# Nanobody design against an actinomycete DUF2188 protein

The target is a DUF2188 domain-containing protein from Actinomycetes: MEGDVETLYENQLWKNRVEGHQRAANTAKSRAEAVKTGRHMAKARRSVHTVRAEDGTVASRDDYRTSRRGVPLPLE

Starting nanobody binder (both chains numbered sequentially): QVQLVESGGGLVQAGGSLRLSCAASGSISSLFAMGWYRQAPGKQRELVAVILSGGITDYADSVEGRSTISSDNAKNTVYLQLSSLKPEDTAVYYCNALSNASYYDDDDYQYWGQGTQVTVSS

Structure prediction before any mutation:
Amino acid sequence: MEGDVETLYENQLWKNRVEGHQRAANTAKSRAEAVKTGRHMAKARRSVHTVRAEDGTVASRDDYRTSRRGVPLPLE
Amino acid sequence: QVQLVESGGGLVQAGGSLRLSCAASGSISSLFAMGWYRQAPGKQRELVAVILSGGITDYADSVEGRSTISSDNAKNTVYLQLSSLKPEDTAVYYCNALSNASYYDDDDYQYWGQGTQVTVSS
């Protein structure tokens, strides 16, 4: 879906790519760092975060479009 | 616990530029992202740009190439430079910050500024 964030391994680098964009938004040497960055991007975008393993299979998918339990978004 | 104060909005002619500022204070050590959203009359609030604590930036398609988000960590301030402004950029621009508040990482706190009006005349 447009705006969703995908963390993947490509060309010997871990990358975060936004759905609908050809170029990766950022890269990292480690999976852990890329996953953390991708999660933060998806939270800020209010979008879905998919993490792929090195073999391309989906390792995880987290939906930040809405809270599972209505996570508060306080305006102060 | 976190206060956000925006400034820099105003009236500008199409093709012009503005720089918005957002100063953060309070319990800011757990913030992992700061950014800008905007809301035009009759529309939903939408992402404009975000900068993560590691310096990674991300932009909405509508402003990519016409905006730059940056930070001055010594001042706990984030800037949004808008250029090549169009009348459709007219909106209230809100500073936003996200923090991790839970060990389980299921909940995050969001903090919002009061908003600053940007008006682009043709």

All structures and binding effects here are computed predictions, not experimental findings.

## Candidate 1: F32L

Binder F32, in CDR1, rests against H40 and K43 on a target helix. If F32L goes in, is the predicted complex more or less stable?

Result: Much less stable, so the starting design remains the current lead. The model cannot place this variant reliably. Leucine is still hydrophobic, which suggests that the size or flat face of the phenylalanine ring matters here.

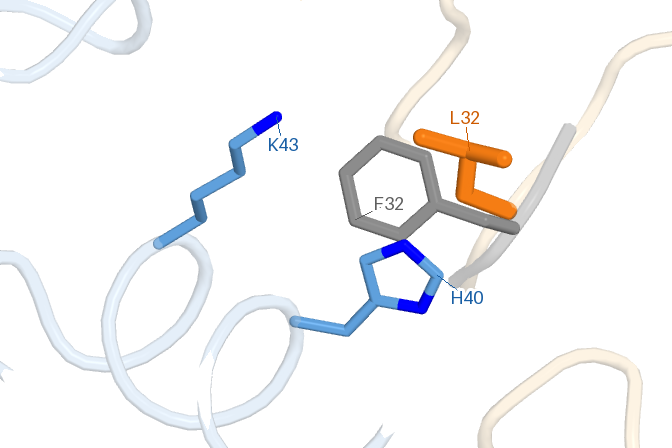
F32L beside target H40 and K43, with the old side chain gray, the new one orange and target residues blue. In every panel, a dashed line is a polar contact in that particular model; the text follows the consensus of the predictions, so the two can differ.

## Candidate 2: S53R/L98I/A101P

Binder L98, in CDR3, touches target A44, while binder S53 and A101 have no lasting contacts. Do these swaps improve the binder?

Result: It appears not; predicted binding worsens. No dependable pose emerges. Isoleucine's branching or proline's rigidity might distort CDR3, but the effects cannot be separated.

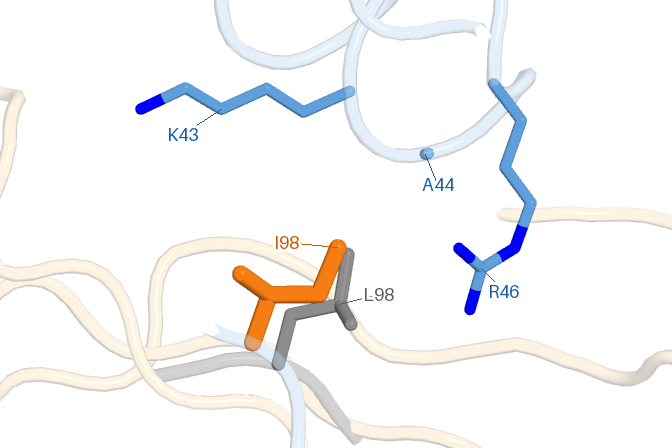
L98I near target K43, A44 and R46.

## Candidate 3: F32I/D58E

Binder F32 lies against target H40 and K43, and binder D58, in CDR2, forms a salt bridge with target R45. Suppose both are swapped. Is the candidate a poorer binder?

Result: Yes, it is predicted to be poorer, and its placement is uncertain. Losing the ring may be enough, though glutamate's extra length could also misalign the salt bridge.

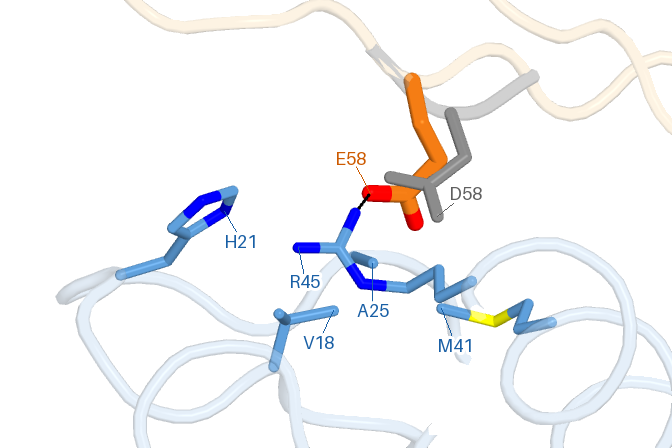
D58E with target H21, M41 and R45 among its neighbors.

## Candidate 4: A101D

Binder A101, in CDR3, has no steady partner on the target. Does A101D undermine what the current lead does well?

Result: No, it builds on it. Predicted binding improves, and this becomes the current lead. The aspartate also lacks a steady partner, so contacts do not explain the gain. Its negative charge may suit a target surface rich in arginine and lysine.

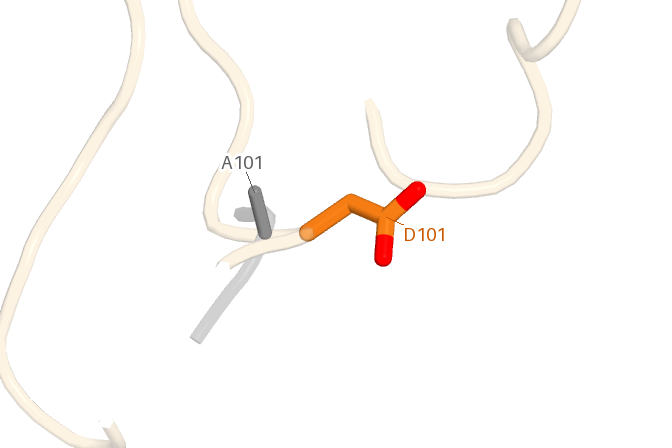
A101D, with no target residue close enough to draw.

## Candidate 5: D58N/Y59E/Y111F

Binder D58 pairs with target R45, which also hydrogen-bonds to the backbone of binder Y59. Binder Y111 makes no regular contact. True or false: this variant binds less tightly than the current lead?

Result: True, and by a wide predicted margin. The model finds no convincing arrangement. Asparagine cannot form the salt bridge, a plausible cause, though the other swaps may contribute.

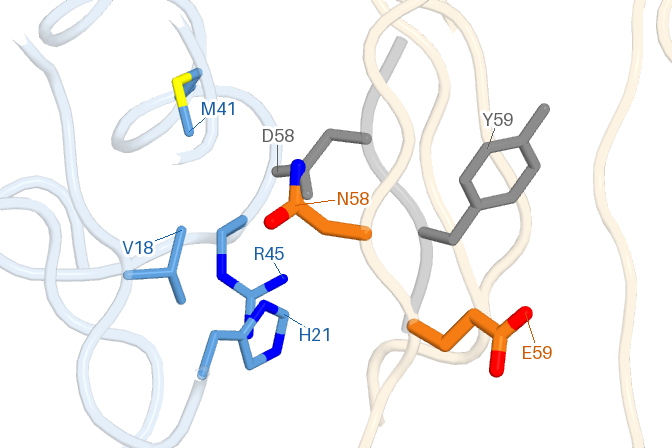
D58N and Y59E near target V18, H21, M41 and R45.

## Candidate 6: F32N/D108E

Binder F32 contacts target H40 and K43, and binder D108, in CDR3, forms a salt bridge with that lysine. With both swaps, is the modelled complex more or less stable?

Result: Far less stable, with no trustworthy pose. D108E keeps its charge, whereas F32N trades a broad ring for a small polar group. Given the earlier F32 swaps, the latter is the likelier cause.

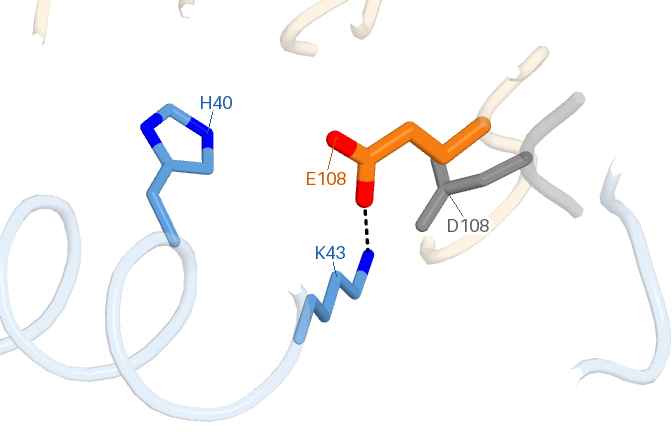
D108E beside target H40 and K43.

## Candidate 7: I56A/Y109E

Binder I56, in CDR2, nestles against target N26 and T37, while binder Y109 only grazes target G70. Is the binder improved by this pair?

Result: It appears not; computed binding weakens. The binder shifts, and neither new residue holds a contact. Alanine is probably too short to cover the surface that isoleucine does.

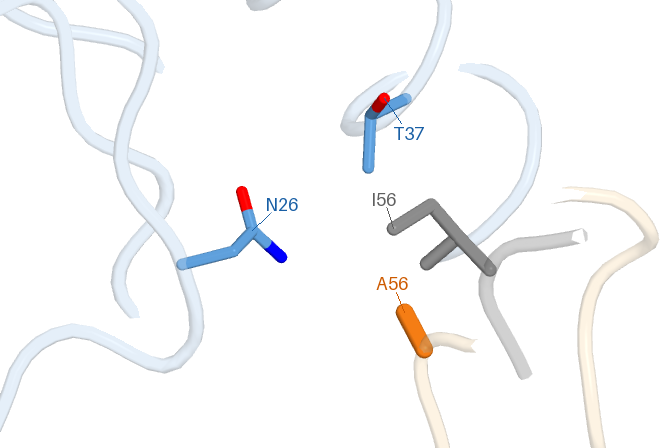
I56A near target N26 and T37.

## Candidate 8: L52Q/D107Q/Y109D

Binder L52, in CDR2, leans on target H40. Binder D107 and Y109 brush target R69 and G70, respectively. Would these swaps make a poorer binder?

Result: Yes, a poorer one in the prediction. Binder Q52 touches target T37 and H40, hydrogen-bonding to the former's backbone and to the histidine, while binder Q107 and D109 find no partners. The pose moves, separating binder F32 from target K43 and binder L98 from target A44. The new hydrogen bonds may not repay that lost packing.

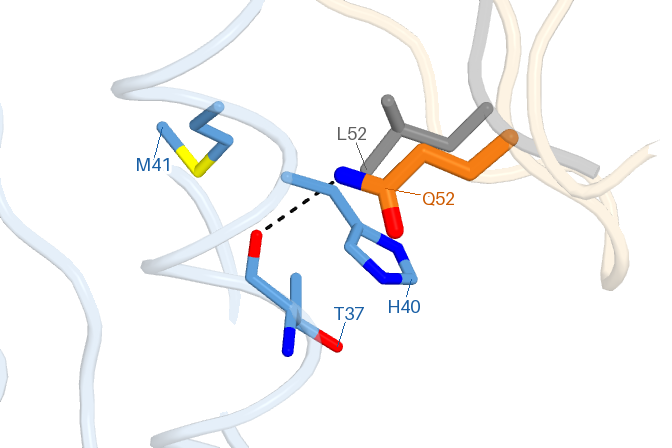
L52Q with target T37, H40 and M41.

## Candidate 9: F32L/Y104H

Binder F32 sits against target H40 and K43, whereas binder Y104 has no consistent contact. Does this pair undermine the current lead?

Result: Yes, predicted binding falls sharply, and the pose is unresolved. F32L behaves similarly alone, so it could account for the whole loss.

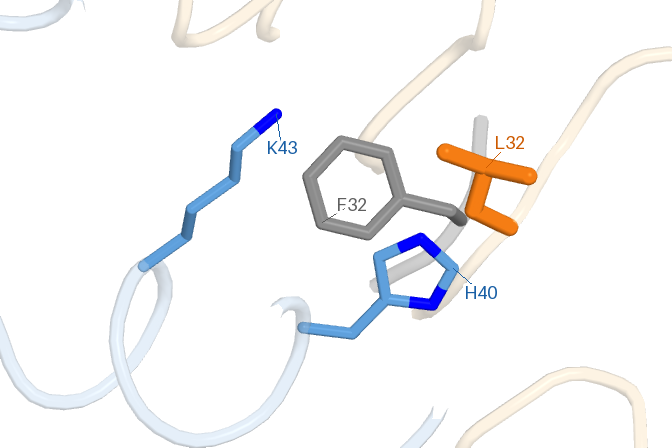
F32L next to target H40 and K43.

## Candidate 10: L52F/Q110E

Binder L52 touches target H40, and binder Q110, in CDR3, skims target R46, S67 and V71. True or false: this variant binds less tightly than the current lead?

Result: True, as modelled. Binder F52 spreads across target T37, H40 and M41, and binder E110 forms a salt bridge with target R69. In the shifted pose, binder F32 trades target K43 for K36, and the binder's own R45 reaches target R46 and G70. However, binder framework residues Y37 and L47 release target A44 and R45, respectively, which may outweigh the additions.

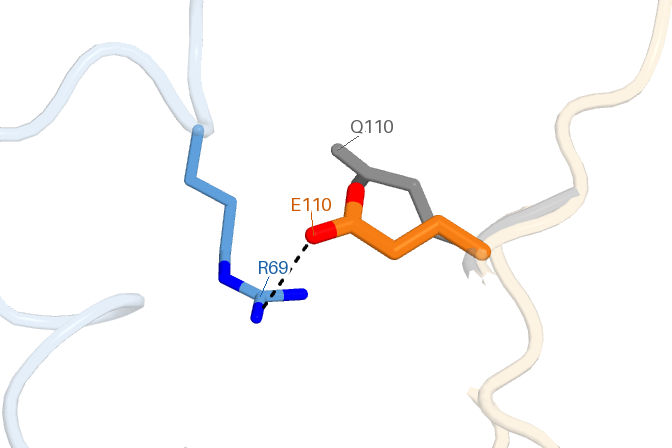
Q110E and target R69, with the old binder laid onto the new pose.

## Candidate 11: D58E/Y59F/D106P

Binder D58 and the backbone of binder Y59 both hold target R45, while binder D106 lightly touches target R68. With these swaps, is the predicted complex more or less stable?

Result: Much less stable, and no clear binding position emerges. This again hints that charge alone is insufficient at binder position 58, although proline could also bend CDR3 unfavorably.

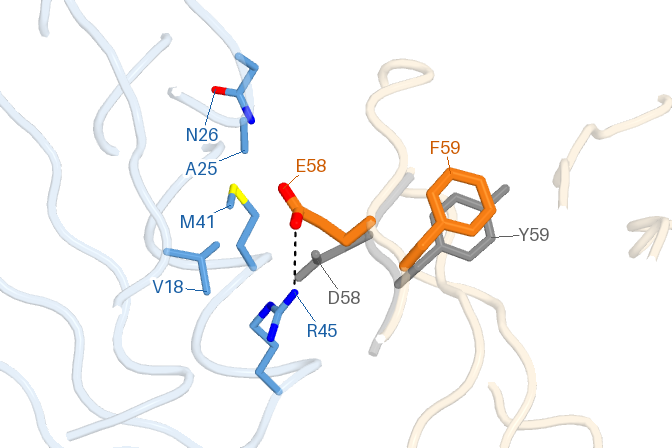
D58E and Y59F with nearby target residues, including N26, M41 and R45.

## Candidate 12: Y103E/Q110W

Binder Y103 has no settled contact, and binder Q110 only brushes target R46, S67 and V71. Do these CDR3 swaps improve the binder?

Result: It appears so. Predicted binding strengthens, and both swaps join the current lead. Binder W110 lies against target A44 and R46, and binder E103 grazes target R39. Binder D101 now forms a salt bridge with target R39 and a hydrogen bond with target H40, though binder L98 leaves target A44. Tryptophan's broad surface and the added negative charge may both help; neither is tested alone.

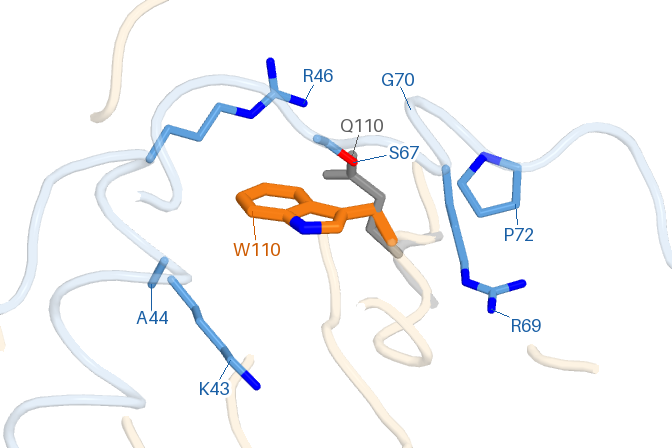
Q110W among target residues including A44, R46, S67 and P72.

## Candidate 13: F32Y/L52M/D108P

Binder F32 contacts target H40 and K43, binder L52 touches target H40, and binder D108 pairs with target K43. Suppose all are swapped. Is the candidate a poorer binder?

Result: Yes, a far poorer one by prediction. Binder Y32 keeps the ring's contacts, and binder M52 meets target H40 and M41. Binder P108 touches target K43 and makes a backbone hydrogen bond to target S67, but cannot form a salt bridge. As the pose shifts, binder D101 loses its bonds to target R39 and H40, and binder I56 leaves target N26. The broken charge pairs may explain much of the drop.

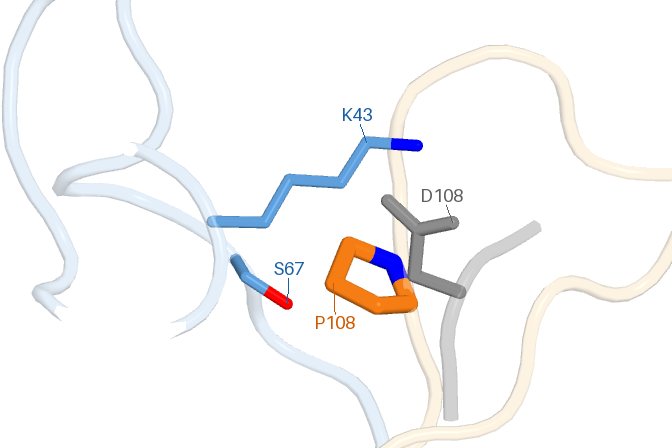
D108P with target K43 and S67.

## Candidate 14: L31F/S53R/N100S

Binder L31, S53 and N100, one in each CDR, have no persistent target contacts. Do these swaps undermine the current lead?

Result: No, they build on it in the model, and all are carried forward. None of the new residues holds a contact, but the pose adjusts. Binder L52 gains target T37 and binder D105 settles against target R69, while binder F32 and L98 leave target K43 and binder D58 packs less against target R45. The benefit may come indirectly through loop shape. S53R's presence here suggests it need not have caused candidate 2's decline.

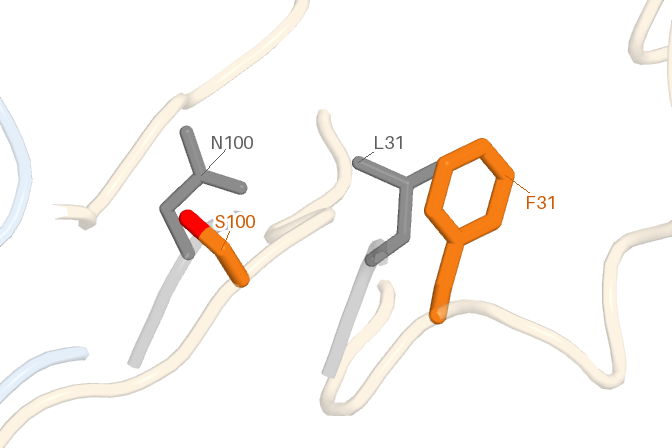
N100S and L31F, with no target residue close enough to draw.

## Candidate 15: L52I/Y59F/D101N

Binder L52 touches target T37 and H40, and the backbone of binder Y59 bonds to target R45. Binder D101 has salt bridges with target R39 and K43 and a hydrogen bond to target H40. True or false: this variant binds less tightly than the current lead?

Result: True, according to the prediction. Binder F59 keeps the backbone bond, binder I52 retains only target H40, and binder N101 loses its partners. In the altered pose, binder Y37, L47 and V50 let go of target A44 and R45. Binder A33 reaches target H40, and binder R45 bonds to the backbone of target V71 but nears the like-charged target R46. Neutralizing the aspartate probably contributes to the loss.

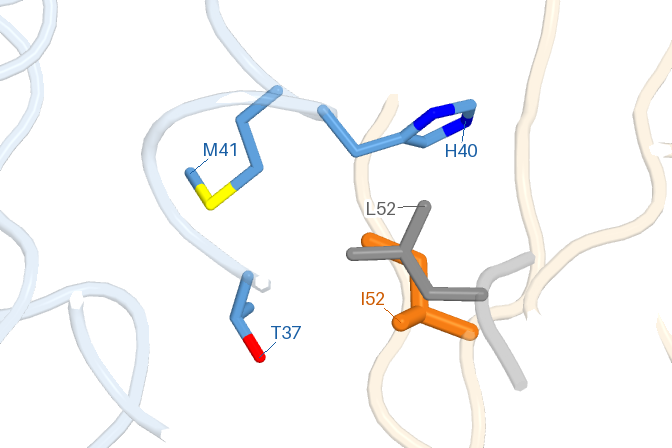
L52I beside target T37, H40 and M41.

## Candidate 16: S102D/D105E/W110G

The backbone of binder S102 bonds to target K43, and binder D105 forms salt bridges with target K43 and R69. Binder W110 now rests on target V71 and P72. With these swaps, is the computed complex more or less stable?

Result: Far less stable. Binder D102 and E105 merely graze target K43, and binder G110 has no partner. The pose moves, bringing binder D58 against target M41 but pulling binder Y37 and V50 off target A44. Added negative charge apparently cannot replace well-placed bonds and tryptophan's bulk.

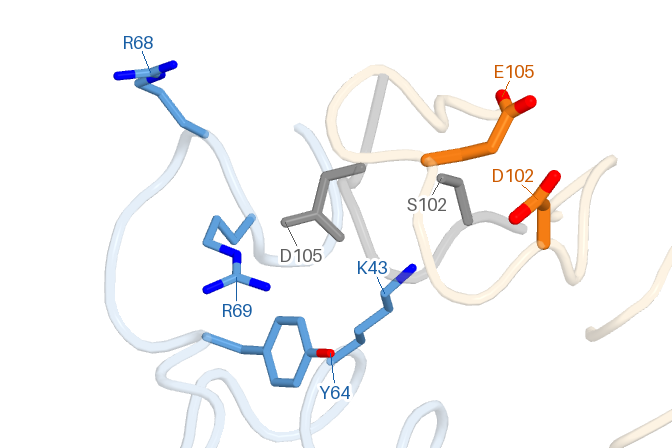
D105E and S102D near target K43, Y64, R68 and R69.

## Candidate 17: L52I/Y104D

Binder L52 fits against target T37 and H40, while binder Y104 has no steady contact. Does this pair improve the binder?

Result: It appears not; predicted binding worsens greatly. Binder I52 only skims target T37, H40 and M41, and binder D104 finds no partner. Binder D58 gains target M41 and binder L98 gains target H40, but the backbone bond from binder S102 to target K43 disappears. Isoleucine may fit the helix less well, or Y104 may support CDR3's shape.

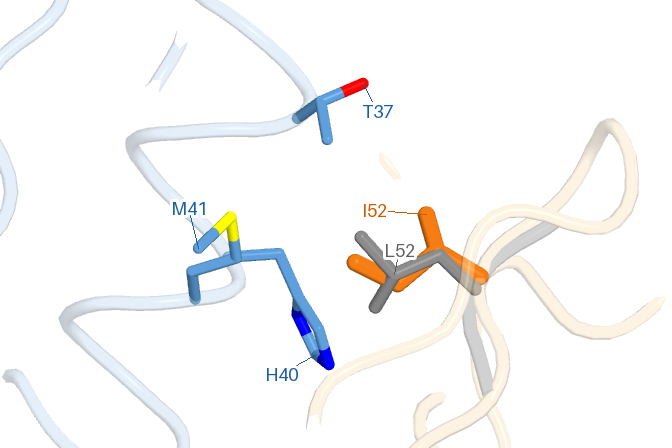
L52I near target T37, H40 and M41.

## Candidate 18: L52V/Y59S/D105G

Binder L52 contacts target T37 and H40, the backbone of binder Y59 holds target R45, and binder D105 bridges target K43 and R69. Would these swaps make a poorer binder?

Result: Yes, a much poorer one is predicted, with no reliable pose. Every side chain shrinks, so reduced packing and lost salt bridges are both plausible causes.

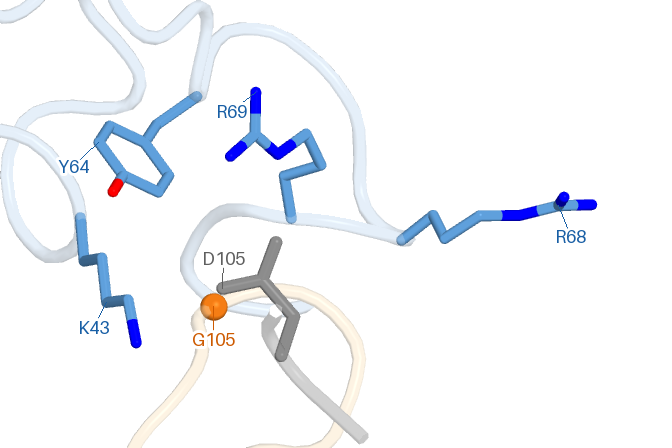
D105G with target K43, Y64, R68 and R69, the variant laid onto the earlier design's pose.

## The final design

Candidate 14 is the best overall, carrying L31F/S53R/N100S/A101D/Y103E/Q110W. It is predicted to bind far better than the starting design, and its interface is modelled with confidence.

Final sequence: QVQLVESGGGLVQAGGSLRLSCAASGSISSFFAMGWYRQAPGKQRELVAVILRGGITDYADSVEGRSTISSDNAKNTVYLQLSSLKPEDTAVYYCNALSSDSEYDDDDYWYWGQGTQVTVSS

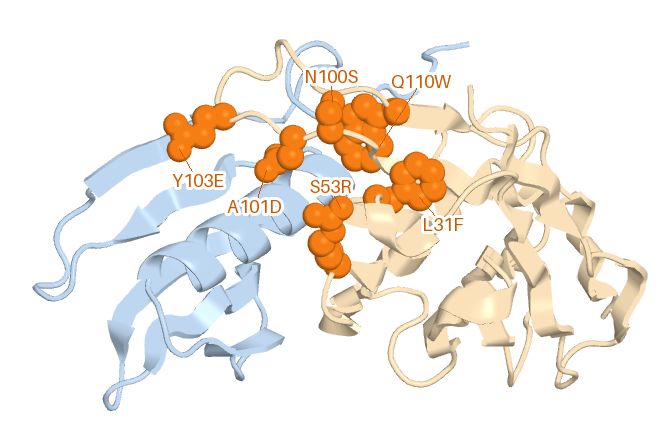
The whole final complex, with the target pale blue, the binder pale orange and side chains that differ from the start shown as orange spheres.

## What this target wants from a binder

The predictions favor hydrophobic cover along the target helix from T37 to A44. Binder F32 meets target H40, binder L52 and I56 flank target T37, and binder V50 touches target A44, whose backbone bonds to binder Y37. Phenylalanine at 32 has the most direct support. Leucine at 52 also looks preferable, although its replacements always come with other swaps.

They also favor well-placed aspartates. Binder D58 pairs with target R45, aided by binder L47 and the Y59 backbone. Binder D101, D105 and D108 converge on target K43, with D101 also reaching target R39 and D105 reaching target R69. Against the target's V71 to P74 loop, the favored design sets large side chains: binder W110, W112 and R45.

The predictions argue against replacing binder F32, shrinking binder I56 or W110, and neutralizing or lengthening those aspartates, though most of this evidence comes from combined swaps. They also caution against adding contacts at the cost of the hold on target A44 and R45.